Side-chain replacements in a minibinder against cyclic pyranopterin monophosphate synthase

The starting design was an 84-residue minibinder that rested two helices against the helical surface of cyclic pyranopterin monophosphate synthase and paired a strand with the edge of the target's sheet.

Target sequence: MSGDRLTHVTGDGDVTMVDVGHKDKTERRAVVRTRVKLNGETFALLEGQALPKGDVLTTAKIAGIQAGKQTGTLIPLCHPLFLSYLDVRLTPIAADQSIEIEAEARTTAETGVEMEALVAAQIAAMTVYDMCKAVQRDITITDCRLVHKSGGRSGTYEENPG

Starting binder sequence: GILRINSTISASGSDPEADAKDFVIQFLRALAEIRRAYDDDDVQVKINITVNAKAPVIRLARDLLLGAIAAGETSDELEARLSS

Predicted complex (target, then binder):
């Protein structure tokens, strides 16, 4: 009979692993933004794809997405979390020679996806840093922040430029 | 209300391995603080993390994080290992 003992076991461990069931599953979205500040030489090389390690922006995007998808192992959750969407967008900003990185995560779950977006954005930023280190040694990753959150009981958060 | 988490993670690079471990520990603690605040849906969280570190430190830190992720190591397990 009962094949899945986790839902029928009267033990402390099983209840703890699934005991967030009083929260409704909702569509959850989070957007995190961060920035990698470069000098002019590094920025020009990055835009021209002339850095020794090849296409920095594409490599960093892939690394960030992979890490964001696996964030649940790093920060344990009460429920397994499957992302329905994860993207990392990297935009060179010539005016201040920086790379703006924006990670967006979405799911339908009892909890939000801010951690996945944050890990994705930071790993992408660290990958840009690592791929540029042959040209520039003092690179700053800064301004990592949540710019949008929706789907929780507290409603939608949107960062206003301030 | 709004919970604000502000963190500045800096490393000199003079001992890149030790600095990378410290970087990762600080990063994991920030994530844990965010996770705990996040369990309370009635609290909005505003995060600001600034990272200032030399290239060897960042490379080692990234490798520590990605390695832990690939191995299925939790943040608590990783922090304990790095703090020993």
């Amino acid at each position: 009979m009962s094949g899945d003992r986790l839902t029928h076991v009267t033990g402390d461990g099983d209840v703890t692993m699934v005991d967030v069931g009083h929260k409704d599953k909702t569509e959850r979205r989070a957007v995190v933004r961060t920035r990698v500040k470069l000098n002019g030489e590094t920025f020009a090389l990055l835009e021209g794809q002339a850095l020794p390690k090849g296409d920095v922006l594409t490599t960093a995007k892939i690394a960030g997405i992979q890490a964001g998808k696996q964030t649940g192992t790093l920060i344990p959750l009460c429920h397994p979390l499957f992302l329905s969407y994860l993207d990392v967008r990297l935009t060179p900003i010539a005016a201040d020679q920086s790379i703006e990185i924006e990670a967006e995560a979405r799911t339908t779950a009892e909890t939000g996806v801010e951690m996945e977006a944050l890990v994705a954005a930071q790993i992408a930023a660290m990958t840009v840093y690592d791929m540029c280190k042959a040209v520039q040694r003092d690179i700053t990753i800064t301004d990592c922040r949540l710019v949008h959150k929706s789907g929780g009981r507290s409603g939608t958060y949107e960062e206003n430029p301030g | 209300g709004i919970l604000r988490i502000n963190s500045t993670i800096s490393a000199s690079g003079s001992d890149p391995e030790a600095d990378a471990k410290d970087f990762v520990i600080q990063f994991l603690r920030a994530l844990a603080e965010i996770r705990r605040a996040y369990d309370d849906d009635d609290v909005q969280v505003k995060i600001n993390i600034t990272v200032n570190a030399k290239a060897p430190v960042i490379r080692l830190a990234r490798d520590l994080l990605l390695g832990a992720i690939a191995a299925g190591e939790t943040s608590d397990e990783l922090e304990a290992r790095l703090s020993s």

The binder's first helix placed F27, L31, I34 and R35 across a largely nonpolar target patch that included I75, L77, M115 and L118. Its second strand made backbone hydrogen bonds from I49 and V51 to target C144 and I141, and its second helix covered target I123, M126 and Y129. All structures and outcomes here were computed, not measured.

The A70Q form of the binder was predicted to grip the target about as tightly as the starting design. Binder A70, in the second helix, only grazed target Q70, and the longer glutamine found no lasting partner, which suggested a peripheral position. The replacement was not kept.

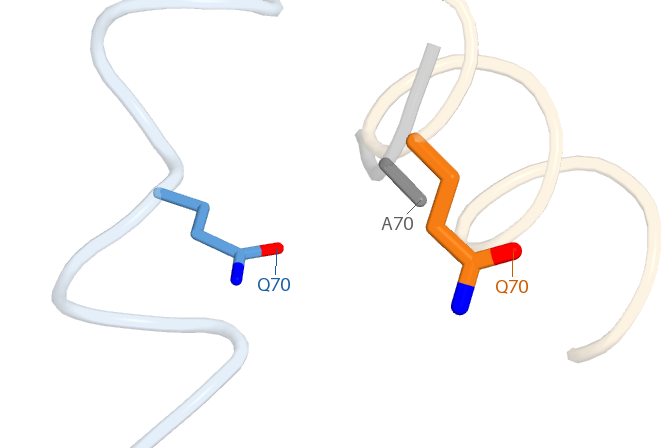
A70Q beside target Q70, with the old side chain in gray, the new one in orange and the target in blue. Throughout, dashed lines are the polar contacts of just the one model drawn; a bond that most other predictions lack is treated as absent in the text.

For the I47P/N52K variant, predicted affinity improved greatly. In the second strand, proline kept the isoleucine's contact with target L118 and added L146, while lysine settled against target T140, which asparagine had only brushed. Binder R35 gained a hydrogen bond to the backbone of target L77 and contact with C78, and binder R36 reached L77, although a few contacts elsewhere lapsed. Better packing along the strand may explain the gain, but neither replacement was tested alone. Both were carried forward.

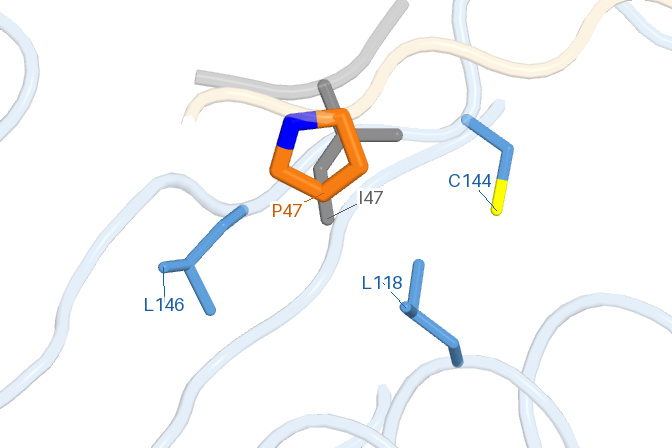
I47P with target L118, C144 and L146.

After L31Q/I49L, the binder showed a large predicted loss in affinity relative to the best design so far. Glutamine in the first helix still met target I75 and M115, but brought a polar amide to a nonpolar surface. Leucine in the strand kept the backbone bond to target C144 and added contact with Q122. The newly gained contacts of binder R35 and R36 with the target's L77 loop disappeared. Either replacement could have been responsible, and neither was kept.

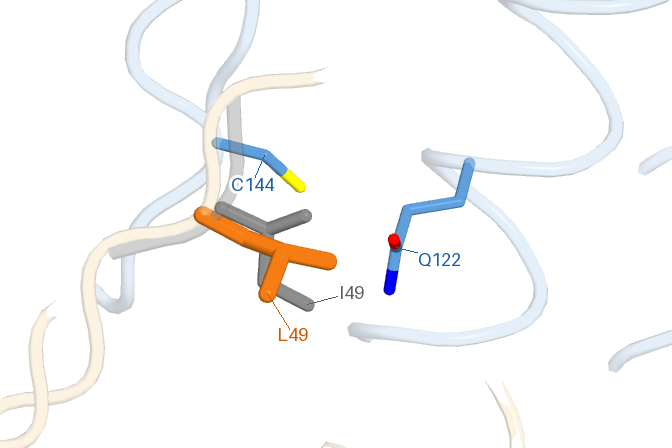
I49L with target Q122 and C144.

Predicted affinity for N48Y/I49A was severely compromised. Binder N48 had hydrogen-bonded to target D143, and binder I49 had paired with the backbone of target C144. Tyrosine and alanine made only glancing contacts, and the same loop contacts were lost. The first helix gained packing against target L118 and V119, apparently too little to offset a loosened strand.

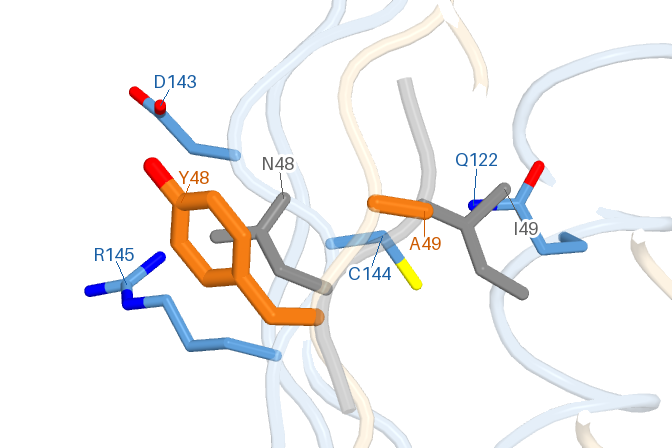
N48Y/I49A with target Q122, D143, C144 and R145.

With Y38E, the binder was expected to bind much less tightly. The tyrosine, in the first helix, had lain against target E114 and M115. Glutamate lost M115 and put a negative charge beside E114, so repulsion and reduced packing probably both contributed. Binder R35 found a hydrogen bond to target T111 but gave up its bond to L77.

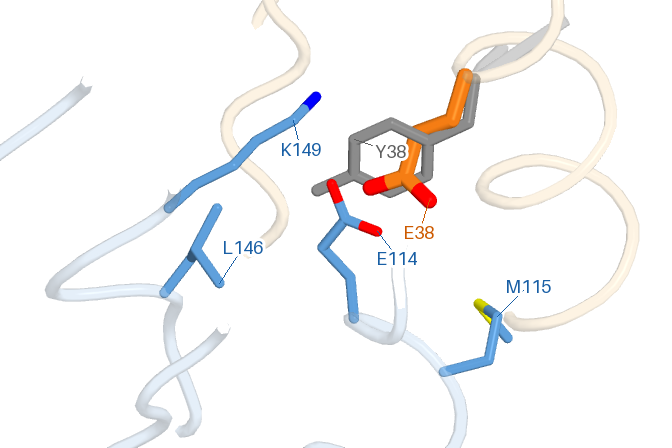
Y38E with target E114, M115, L146 and K149.

The L31I form was predicted to grip the target less tightly than the best design so far. Isoleucine touched target I75 and M115 as leucine had, yet binder R35 and R36 again lost contacts with the L77 loop. Branching closer to the backbone may have shifted how the helix sat, even though size and nonpolar character were conserved.

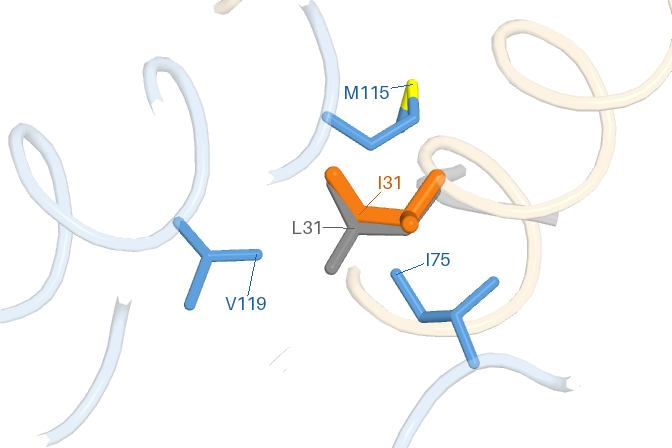
L31I with target I75, M115 and V119.

For the A53Y variant, computed affinity declined sharply. Alanine, near the end of the second strand, had skimmed target D138 and I139, and tyrosine made similarly faint contact with Y129 and I139. On either side, binder K52 left target T140 and binder K54 lost its salt bridge to target D138. The bulky ring seemed to disturb its neighbours without finding a seat of its own.

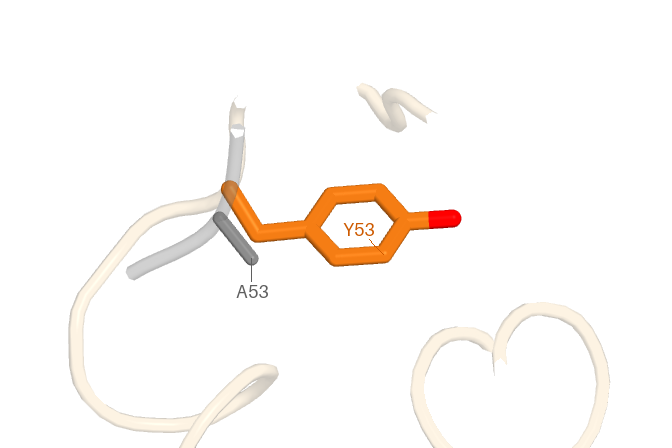
A53Y, with no target residue near enough to be drawn.

After L31A/R36K, modelled affinity fell far below that of the best design so far. Alanine lost target I75 and scarcely reached M115, while lysine failed to hold the arginine's contact with target L77. Binder R35 and Y38 lost contacts too. A gap beneath the first helix was a plausible cause, though this candidate did not separate the two replacements.

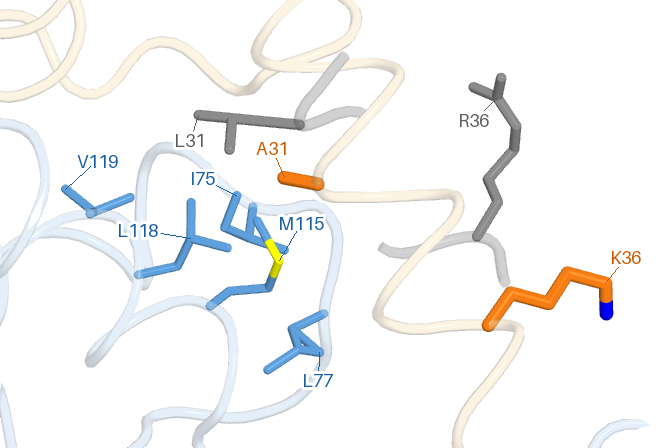
L31A/R36K with target I75, L77, M115, L118 and V119.

Predicted affinity for K46V/P47V was heavily compromised. Valine at binder position 46 touched target Y157, as lysine had. Valine at 47 supplied the backbone NH that proline lacks and hydrogen-bonded to target L146, but no longer packed against it. Binder R35 and R36 also lost loop contacts. The added backbone bond did not ensure a better interface, and the loss could not be assigned to either replacement alone.

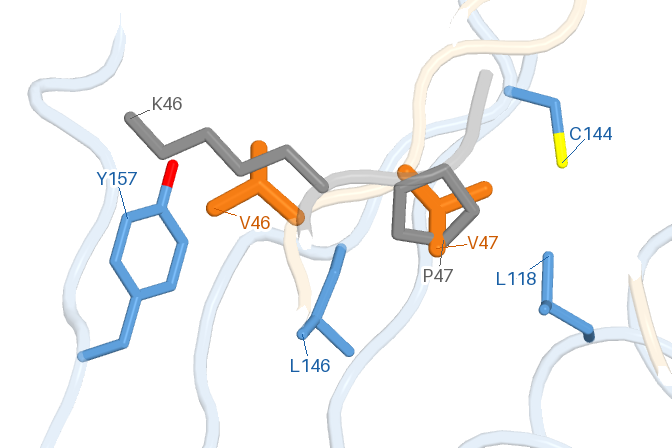
K46V/P47V with target L118, C144, L146 and Y157.

With V45R/D76I, the binder was expected to bind far less tightly. Binder V45, in the second strand, had lightly touched target L146, and binder D76, in the third helix, had rested on target P76. Neither new side chain found a stable partner, and binder L31 lost target M115. New contacts with target L74 and I139 apparently did not compensate.

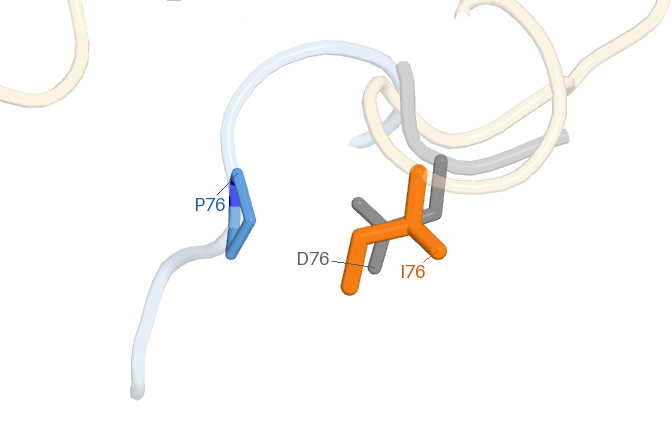
D76I with target P76.

The I49S form was predicted to grip the target much less tightly. Serine retained the backbone bond to target C144 and added one to D143, so the strands stayed paired. The first helix, however, gained contacts with target L118 and V119 while losing some at the L77 loop. Isoleucine's shape may have helped position helix against strand, which would also fit the candidates carrying leucine or alanine here.

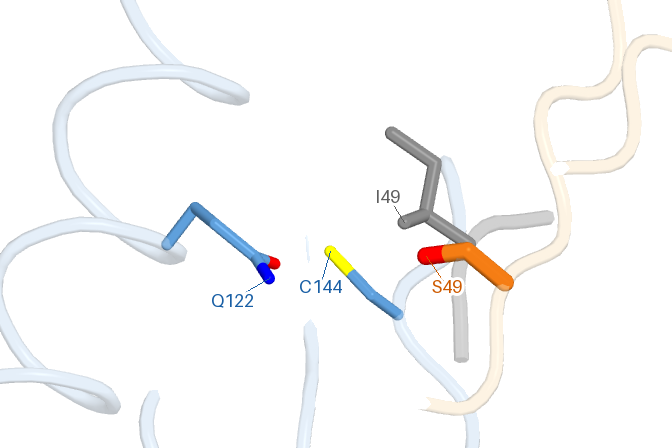
I49S with target Q122 and C144.

For the R35F/L65M variant, predicted affinity declined steeply. Phenylalanine in the first helix still covered target I75, L77 and M115, but lost C78 and could not reproduce arginine's hydrogen bond to the L77 backbone. In the second helix, methionine kept target M126 but lost the leucine's contact with I123. Either loss may have mattered.

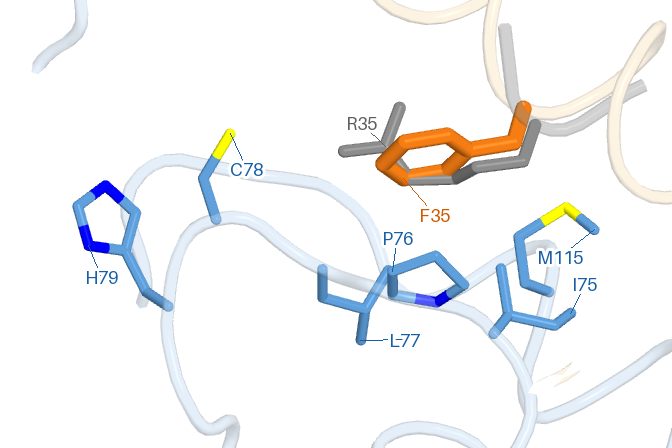
R35F with target I75, P76, L77, C78, H79 and M115.

After L31T, the binder showed a large computed loss in affinity relative to the best design so far. The shorter, more polar threonine touched target M115 but no longer I75, and binder T50 lost a hydrogen bond to the backbone of target D143. Alongside the other replacements at position 31, this suggested that leucine's reach, shape and nonpolar character all counted.

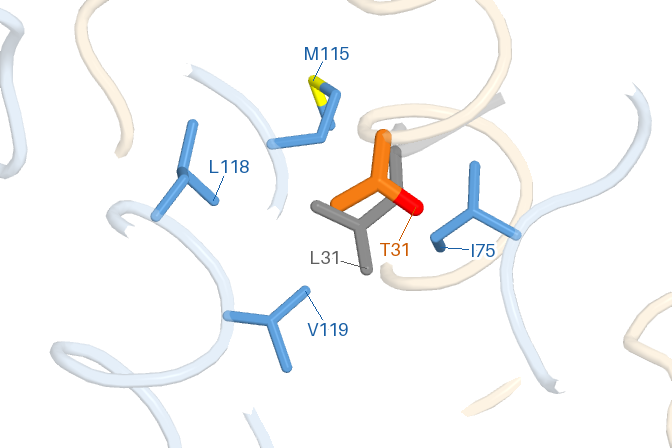
L31T with target I75, M115, L118 and V119.

Predicted affinity for R36E/A55Q was essentially unaltered. Glutamate in the first helix gave up target L77 and only brushed H8. Glutamine in the second helix preserved alanine's contacts with target Y129 and R137, adding contact with K133 and another hydrogen bond to R137. The effects may have been small or may have cancelled, and neither replacement was kept.

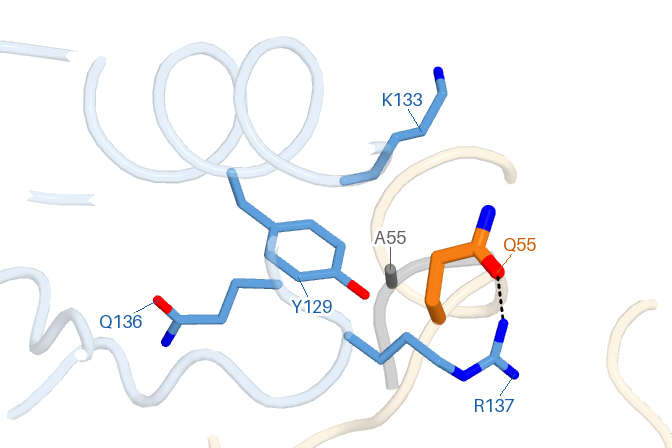
A55Q with target Y129, K133, Q136 and R137.

With V51L, the binder was expected to bind more tightly than the best design so far. Leucine in the second strand kept valine's packing and backbone bond with target I141 and also reached Q122. Binder T50 and A53 formed hydrogen bonds to target T142 and I139, respectively, although some helix contacts lapsed. The longer side chain probably filled spare room and helped seat the strand. This replacement was kept.

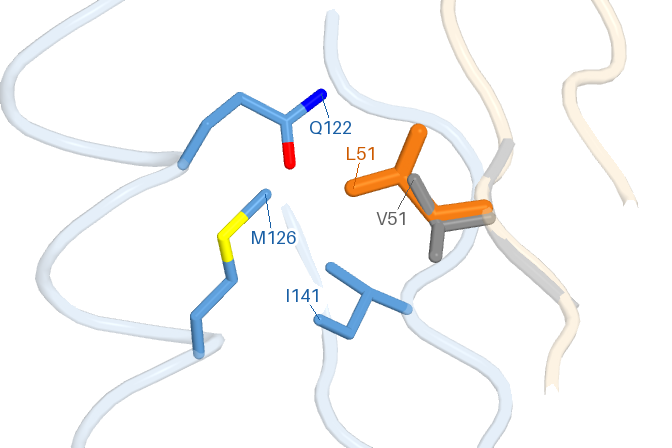
V51L with target Q122, M126 and I141.

The best design overall was I47P/N52K/V51L, which had a confidently modelled interface and was predicted to bind far more tightly than the start.

Final binder sequence: GILRINSTISASGSDPEADAKDFVIQFLRALAEIRRAYDDDDVQVKPNITLKAKAPVIRLARDLLLGAIAAGETSDELEARLSS

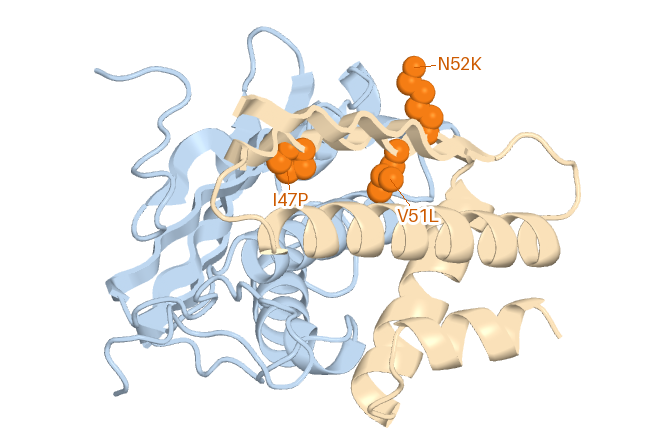
The final complex, with the target in pale blue, the binder in pale orange and the side chains of I47P/N52K/V51L as orange spheres.

The predictions favored a binder strand paired along target I139 to C144, with isoleucine at binder position 49, leucine at 51 and a small alanine at 53. Proline at 47 and lysine at 52 were favored as a pair. On the first helix, they favored leucine at 31 against target I75 and M115, and tyrosine at 38 against target E114 and M115. Binder R35 by the target's L77 loop, N48 by target D143 and L65 over target I123 and M126 also belonged to the preferred interface, though each was changed only alongside another residue.

The predictions argued against a shorter, polar or beta-branched side chain at binder position 31, a negative charge at 38, serine at 49 and a bulky ring at 53. Overall, they favored closely fitting nonpolar side chains around the paired strand, and extra backbone hydrogen bonds did not appear to make up for a poorer fit.